# Fitting a minibinder to a helical surface of an HD domain protein

A surface that mixes oily and charged side chains poses a chemical dilemma. Covering nonpolar groups is favorable, but it can also strip water from their polar neighbors, which then need new partners. A helical patch on an HD domain-containing protein from Bacteroidota posed this problem for a 63-residue minibinder with three helices.

Target sequence, possibly a single domain of the protein: MKGYNKLRNQALYRLKEELTDDHHYHGLAHTIDVLKVCNAYIKRENIGTLNAKLLRIAALYHDVGFISVYERHEDESARIAKKDMENLGMDKHSVKVVLNLIMATKTPQAPQTILEKIICDADLDYLGREDYYEISNKLYQELKAFKLVSNKEEWIQQQISFLKAHTYHTQFARKNRQPEKERRIKELCSQPN

Starting binder: MSEDERYLRRLRREARMLLEVFEDSPEGARIRRILARIARAGLSSREAYELFQRFFRDFVLNN

Co-folded model of the target and the binder:
Amino acid sequence: MKGYNKLRNQALYRLKEELTDDHHYHGLAHTIDVLKVCNAYIKRENIGTLNAKLLRIAALYHDVGFISVYERHEDESARIAKKDMENLGMDKHSVKVVLNLIMATKTPQAPQTILEKIICDADLDYLGREDYYEISNKLYQELKAFKLVSNKEEWIQQQISFLKAHTYHTQFARKNRQPEKERRIKELCSQPN
Amino acid sequence: MSEDERYLRRLRREARMLLEVFEDSPEGARIRRILARIARAGLSSREAYELFQRFFRDFVLNN
């Protein structure tokens, strides 16, 4: 697909240069984590070359909206991706697929296609991993900086609510991530106030 | 942590993240070569970081 390298470079530039230091979680490191997880799914699911590149573009762009807004960042991410893709002359079908993939990450997630399920599970892969607390602490610091959580007690409740509302969509994540996520919920529910 | 240590940690972290994106591609090889040149240039950690930032803009934007 022509223009993939330029889109990748544009997304990396935006995430590196246009986000603030207060984006402790929603930044370059998170996007690279999502991209790496998407690449593992691409291999595991034998995703074809065109669809693989569309998925990677969506992963790279899915959080760029945080440059401008915190709430409804997915809409802004889609707007930015559409503009960048159209400026490079990409076809309407590719644009539509990427926008649908970005919007699929919006909670509550209700993905319909295999690609949408992959990006949704990649976006929240960490919920079922051993590095959950390291990563969630970055989100806590970010939410504090944006005044969206006041203290650790409130943060524990927000984590519990989010983990309970979330569900994995792929067979791989349901088998290999769901059990660890359930362990996290139990651990958080048993913490003293 | 000293100002030099902060710049060095930033450089190492950002270089590692970019290499994870590009891996063994021709672009990754170019990034490794630039990092090696920066390391041999005798620059302060701040100068090395700033030079890497300029390379990042030029390389990633490919203009």

All structures and rankings here came from computer prediction, not from experiment. Each step applied one or more swaps to the baseline, meaning the best design up to that point. The starting binder had no reliably predicted position on the target.

## Step 1: Phe59 to Gln and Val60 to His

Swapping Phe59 to Gln and Val60 to His, both in the binder's third helix, left the ranking about the same. Neighboring hydrophobic side chains became polar, but neither version could be placed on the target with confidence, so there were no trustworthy contacts to compare. The starting design remained the baseline.

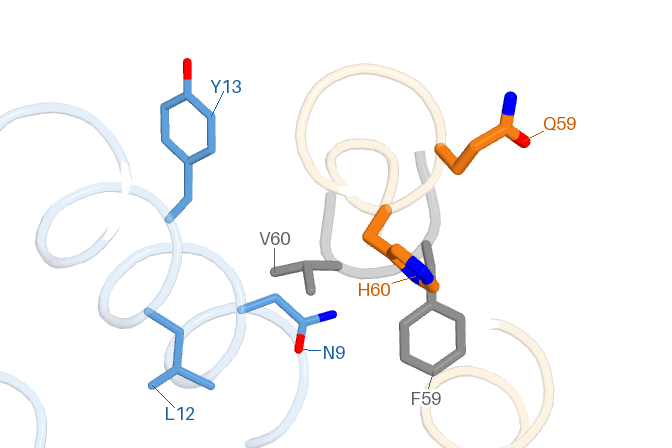
Binder swaps Phe59 to Gln and Val60 to His, with old side chains in gray, new ones in orange, and target Asn9, Leu12 and Tyr13 in blue. In every panel, a dashed line is a polar contact in that particular model; the text goes by what most predictions agree on, which may be fewer bonds.

## Step 2: Val60 to Gln

With binder Val60 changed to Gln, the design ranked lower, and the swap was dropped. Trading a small hydrocarbon for a polar amide may have removed useful nonpolar surface. The placement was still uncertain, however, so no contact could support that reading.

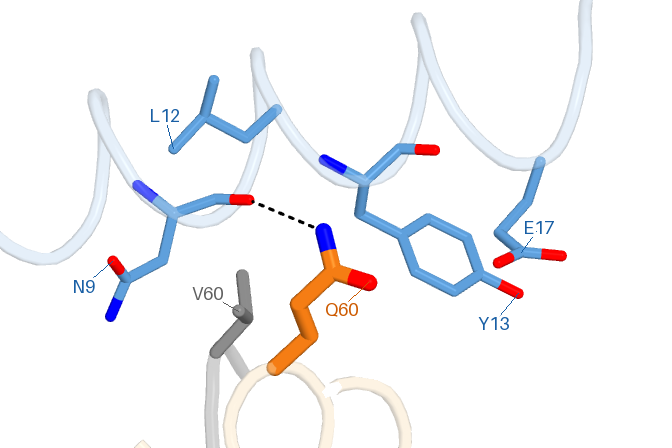
Binder Val60 to Gln, shown with target Asn9, Leu12, Tyr13 and Glu17.

## Step 3: Phe56 to Asp

Phe56 to Asp, again in the binder's third helix, ranked about level with the baseline and was not kept. Replacing an aromatic ring with a short acid was a drastic chemical change, but with no dependable interface before or after, it said little about this position.

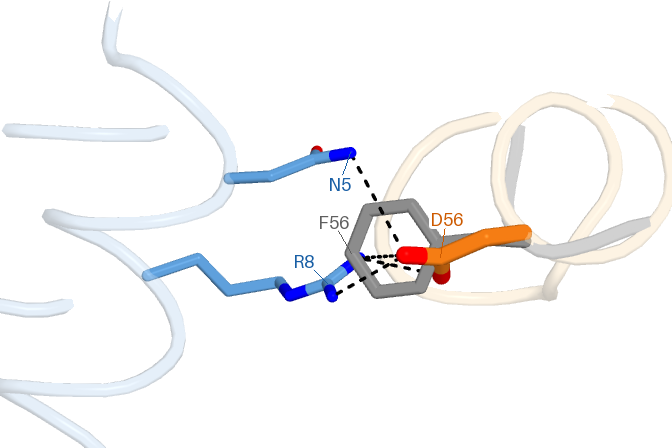
Binder Phe56 to Asp, with the old binder overlaid on the new pose and target Asn5 and Arg8 drawn.

## Step 4: Phe22 to Tyr

In the binder's first helix, Phe22 to Tyr ranked higher and became the baseline. The binder now had a well-defined place on the target. Tyr22 lay against target Arg8, Asn9 and Leu12 and formed a hydrogen bond with Asn9.

Tyrosine differs from phenylalanine only by a hydroxyl group. Because hydrogen bonds are directional, that addition plausibly helped single out one arrangement while preserving the ring's nonpolar surface.

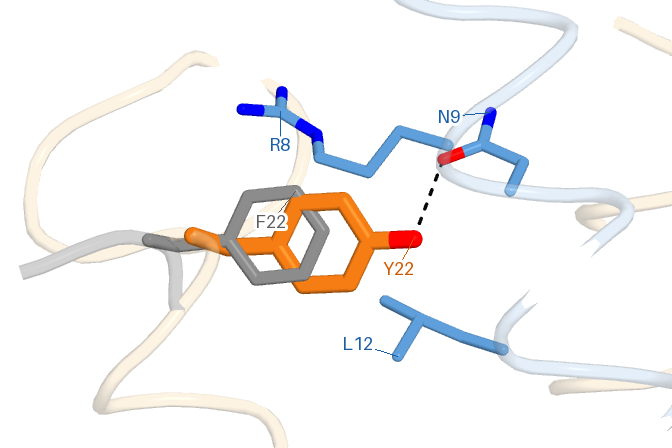
Binder Phe22 to Tyr, shown with target Arg8, Asn9 and Leu12.

## Step 5: Ser25 to Glu

Changing Ser25 to Glu in a binder loop lowered the ranking. The serine had made no consistent contact with the target, yet with glutamate the whole placement became uncertain again. The contacts did not explain why, and Ser25 stayed.

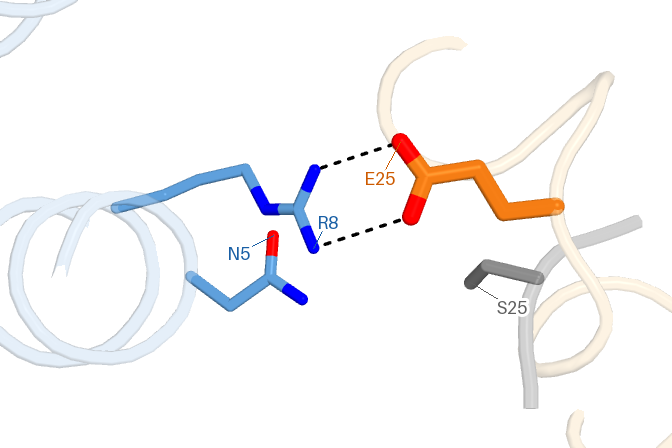
Binder Ser25 to Glu, with target Asn5 and Arg8 in view.

## Step 6: Met17 to Val

The design ranked lower when Met17, in the binder's first helix, was swapped to Val. Both side chains rested on target Leu28, Ala29 and Ile32. Nearby, binder Leu18 gained contact with target Leu28, while binder Val21 lost target Leu35.

Valine is shorter than methionine and branches next to the backbone, which suits helices less well. Either property could have been the cost. The swap was discarded.

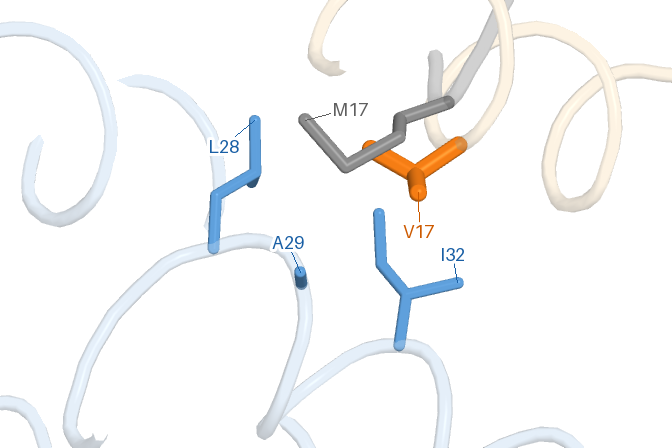
Binder Met17 to Val beside target Leu28, Ala29 and Ile32.

## Step 7: Met17 to Leu

At the same binder position, Met17 to Leu ranked higher and was carried forward. Leucine touched target Leu28, Ala29 and Ile32, just as methionine and valine had, so the partners alone could not account for the order.

Shape offered a likely explanation. Leucine reaches farther than valine, has less flexibility to lose than methionine, and sits comfortably in a helix, so it may have fitted this nonpolar patch more snugly than either.

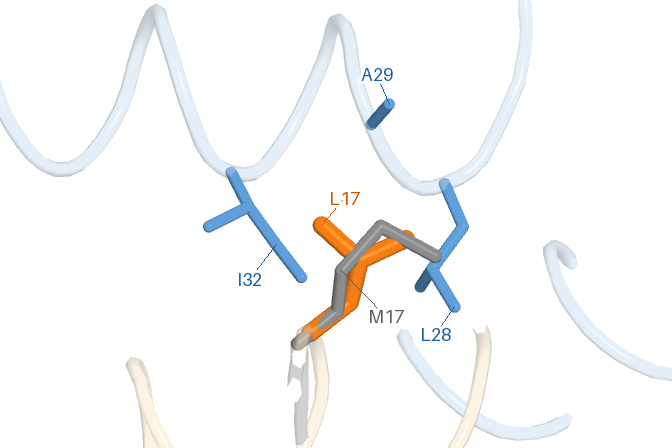
Binder Met17 to Leu beside target Leu28, Ala29 and Ile32.

## Step 8: Leu18 to Phe, Gln53 to Ser and Val60 to Leu

Leu18 to Phe in the binder's first helix, together with Gln53 to Ser and Val60 to Leu in its third, raised the ranking. All three entered the baseline.

Phe18 kept the leucine's contacts with target Leu12 and Lys16 and also reached Leu28. Leu60 added target Leu12 to the Asn9 and Tyr13 that valine had touched. Gln53 had hydrogen-bonded to target Lys16 and Glu17, whereas Ser53 bonded only to Lys16.

Elsewhere, binder Arg57 settled against target Glu17, and binder Leu61 against target Tyr13. Binder Glu14 stopped packing against target Lys16, binder Val21 left target Leu35, and a salt bridge between binder Glu20 and target Lys36 disappeared. Broader hydrophobic coverage may have outweighed these losses, though no single swap could be credited.

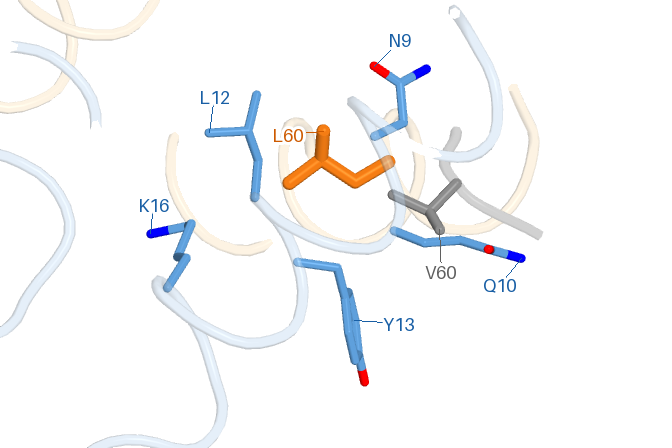
Binder Val60 to Leu, shown with target Asn9, Gln10, Leu12, Tyr13 and Lys16.

## Step 9: Arg10 to Lys, Tyr22 to Leu and Ser53 to Gln

A binder carrying Arg10 to Lys, Tyr22 to Leu and Ser53 to Gln ranked far lower and was set aside. In the first helix, Arg10 had formed a salt bridge with target Asp21, but lysine found no lasting partner. Leu22 still touched target Arg8 but lost Leu12 and the hydrogen bond to Asn9. Gln53 bonded to target Lys16 as serine had, and binder Val21 regained target Leu35.

Given step 4, losing the tyrosine was a reasonable suspect, but its effect could not be separated from the other swaps.

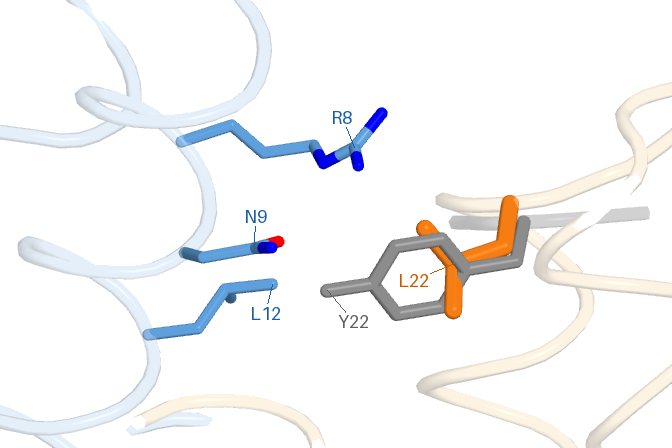
Binder Tyr22 to Leu, with target Arg8, Asn9 and Leu12 in view.

## Step 10: Glu14 to Leu and Phe56 to Met

Pairing Glu14 to Leu in the binder's first helix with Phe56 to Met in its third gave a design that ranked far higher, and both swaps were kept. Glu14 had made a salt bridge with target Lys16, and Leu14 packed against that lysine instead. Met56 leaned on it too, as phenylalanine had. Binder Ser53 added a backbone hydrogen bond with the same lysine, while binder Tyr22 lost touch with target Leu12.

Lysine carries its charge at the end of a long hydrocarbon stem. Enclosing that stem may have been worth more than the salt bridge, since surface charges are already well served by water. Neither swap was tested alone, so the gain belonged to the pair.

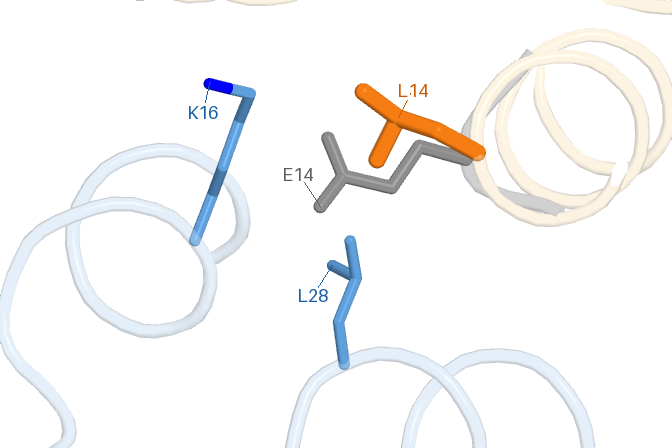
Binder Glu14 to Leu, shown with target Lys16 and Leu28.

## Step 11: Ile38 to Leu

Ile38 to Leu, in the binder's second helix, made no appreciable difference to the ranking. Neither isomer engaged the target consistently, which probably explained the tolerance, although binder Leu14 did lose its contact with target Lys16. The baseline kept Ile38.

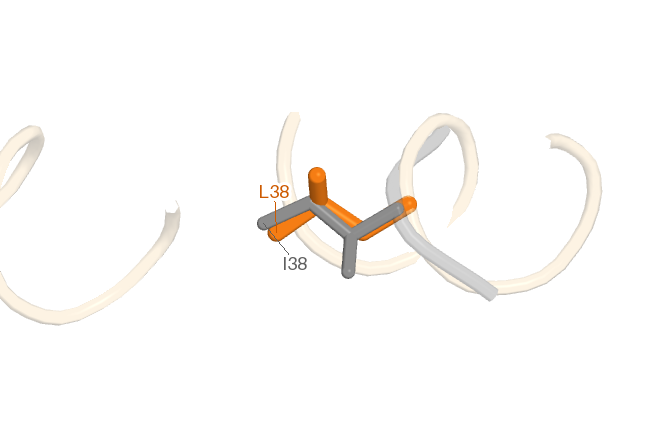
Binder Ile38 to Leu, with no target residue near enough to draw.

## Step 12: Leu17 to Ala, Ser53 to Glu and Leu60 to Ala

After the binder swaps Leu17 to Ala, Ser53 to Glu and Leu60 to Ala, the design ranked far lower, and none was retained. Leu17 had covered target Leu28, Ala29 and Ile32, Leu60 had covered target Asn9, Leu12 and Tyr13, and Ser53 had hydrogen-bonded to target Lys16. The variant could no longer be positioned reliably.

Alanine's methyl group was probably too small to stand in for leucine, though the larger, charged residue at position 53 might also have contributed.

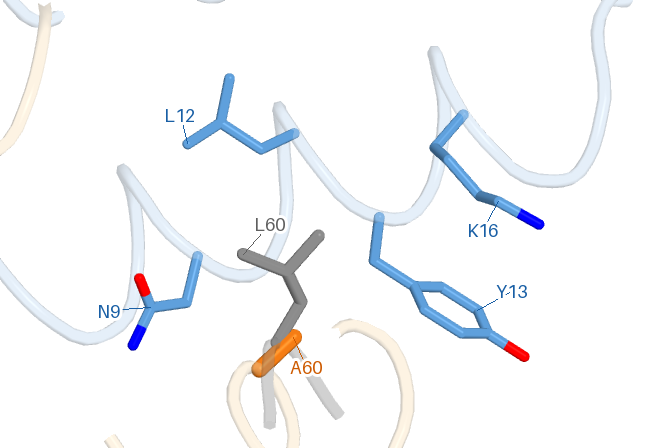
Binder Leu60 to Ala, shown with target Asn9, Leu12, Tyr13 and Lys16.

## Step 13: Glu23 to Lys

Reversing a charge in a binder loop, Glu23 to Lys, sent the ranking far lower. Glutamate had had no regular partner on the target. With lysine, the binder adopted a different pose, in which Lys23 formed a salt bridge with target Asp131. The new charge may have favored a competing arrangement, even from a position outside the interface. The baseline was unchanged.

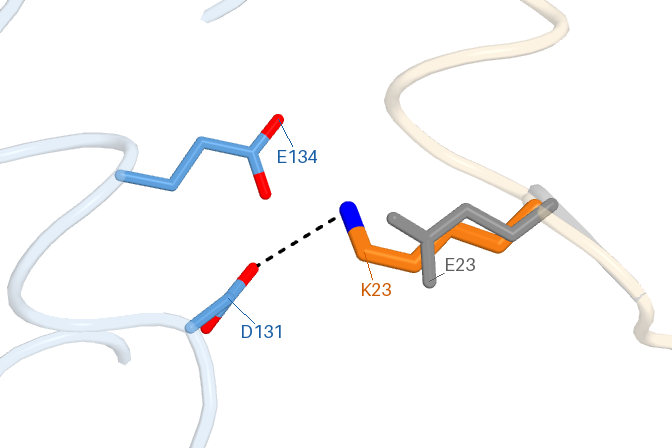
Binder Glu23 to Lys, with the old binder overlaid on the new pose and target Asp131 and Glu134 drawn.

## Step 14: Val21 to Ile

Val21 to Ile in the binder's first helix ranked lower and was not adopted. Valine had nestled among target Arg8, Leu12 and Ile32, while isoleucine kept the latter two and lost Arg8. That a larger side chain touched fewer neighbors suggested a tight space with little room for an extra carbon.

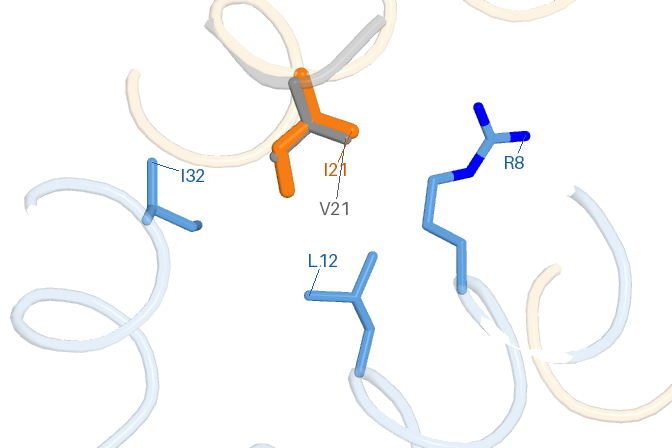
Binder Val21 to Ile, shown with target Arg8, Leu12 and Ile32.

## Step 15: Asp4 to Ala, Leu11 to Lys and Ser25 to Glu

The ranking held roughly steady with Asp4 to Ala and Leu11 to Lys in the binder's first helix and Ser25 to Glu in the loop, so the baseline stood. Positions 4 and 11 made no persistent target contact in either form. Glu25, unlike serine, formed a salt bridge with target Arg8, with no net benefit to the design.

The same loop swap had ranked lower in step 5. Its effect apparently depended on context, whether the more developed interface or the accompanying swaps.

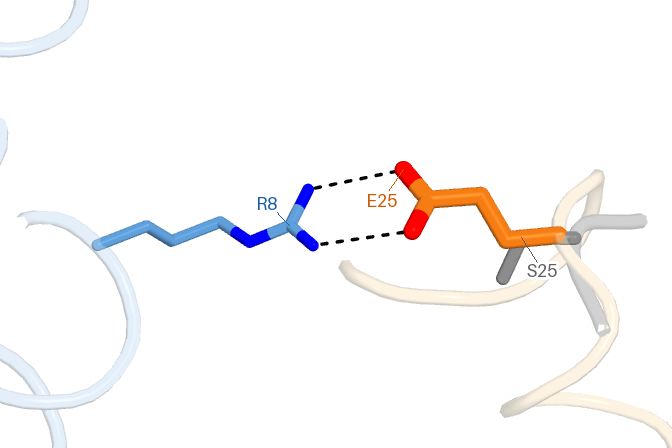
Binder Ser25 to Glu beside target Arg8.

## The resulting design

The best design overall came from step 10. It ranked far higher than the start and had a confidently predicted interface. It carried Glu14 to Leu, Met17 to Leu, Leu18 to Phe, Phe22 to Tyr, Gln53 to Ser, Phe56 to Met and Val60 to Leu.

Final binder: MSEDERYLRRLRRLARLFLEVYEDSPEGARIRRILARIARAGLSSREAYELFSRFMRDFLLNN

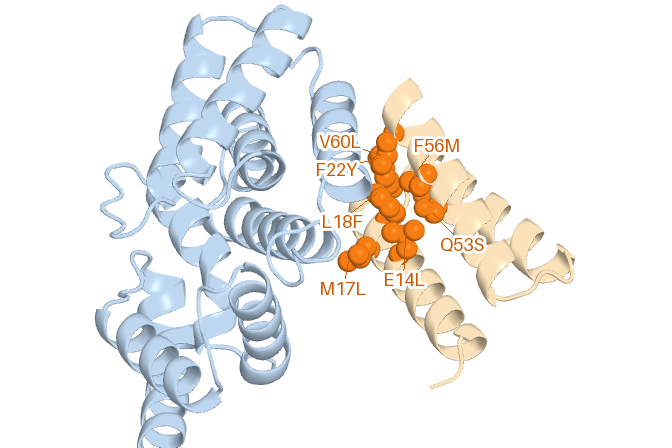
The whole final complex, with the target in pale blue, the binder in pale orange, and side chains that differ from the start as orange spheres.

## What this target wanted from a binder

The predictions favored a largely hydrophobic face built from the binder's first and third helices. On the first, leucine at position 17 suited target Leu28, Ala29 and Ile32 better than methionine or valine did, while position 21 preferred compact valine to isoleucine. Binder Phe18 spanned target Leu12, Lys16 and Leu28. Position 22 favored an aromatic ring with a hydroxyl, which could hydrogen-bond to target Asn9.

Around target Lys16, the favored design placed nonpolar side chains at binder positions 14, 18 and 56 and a small hydrogen-bonding serine at 53. Binder Arg57, Leu60 and Leu61 covered target Tyr13, with the arginine also touching target Glu17 and Leu60 reaching target Asn9 and Leu12. These residues arrived in groups or were never varied, so their individual importance was less certain.

The predictions disfavored lysine at binder position 23, as well as the combinations that removed Tyr22 or cut Leu17 and Leu60 back to alanine. Salt bridges were a poor guide, since designs rose while losing them and failed to rise while gaining them. Closely fitted nonpolar side chains, supported by well-placed hydrogen bonds, gave the best predicted interface.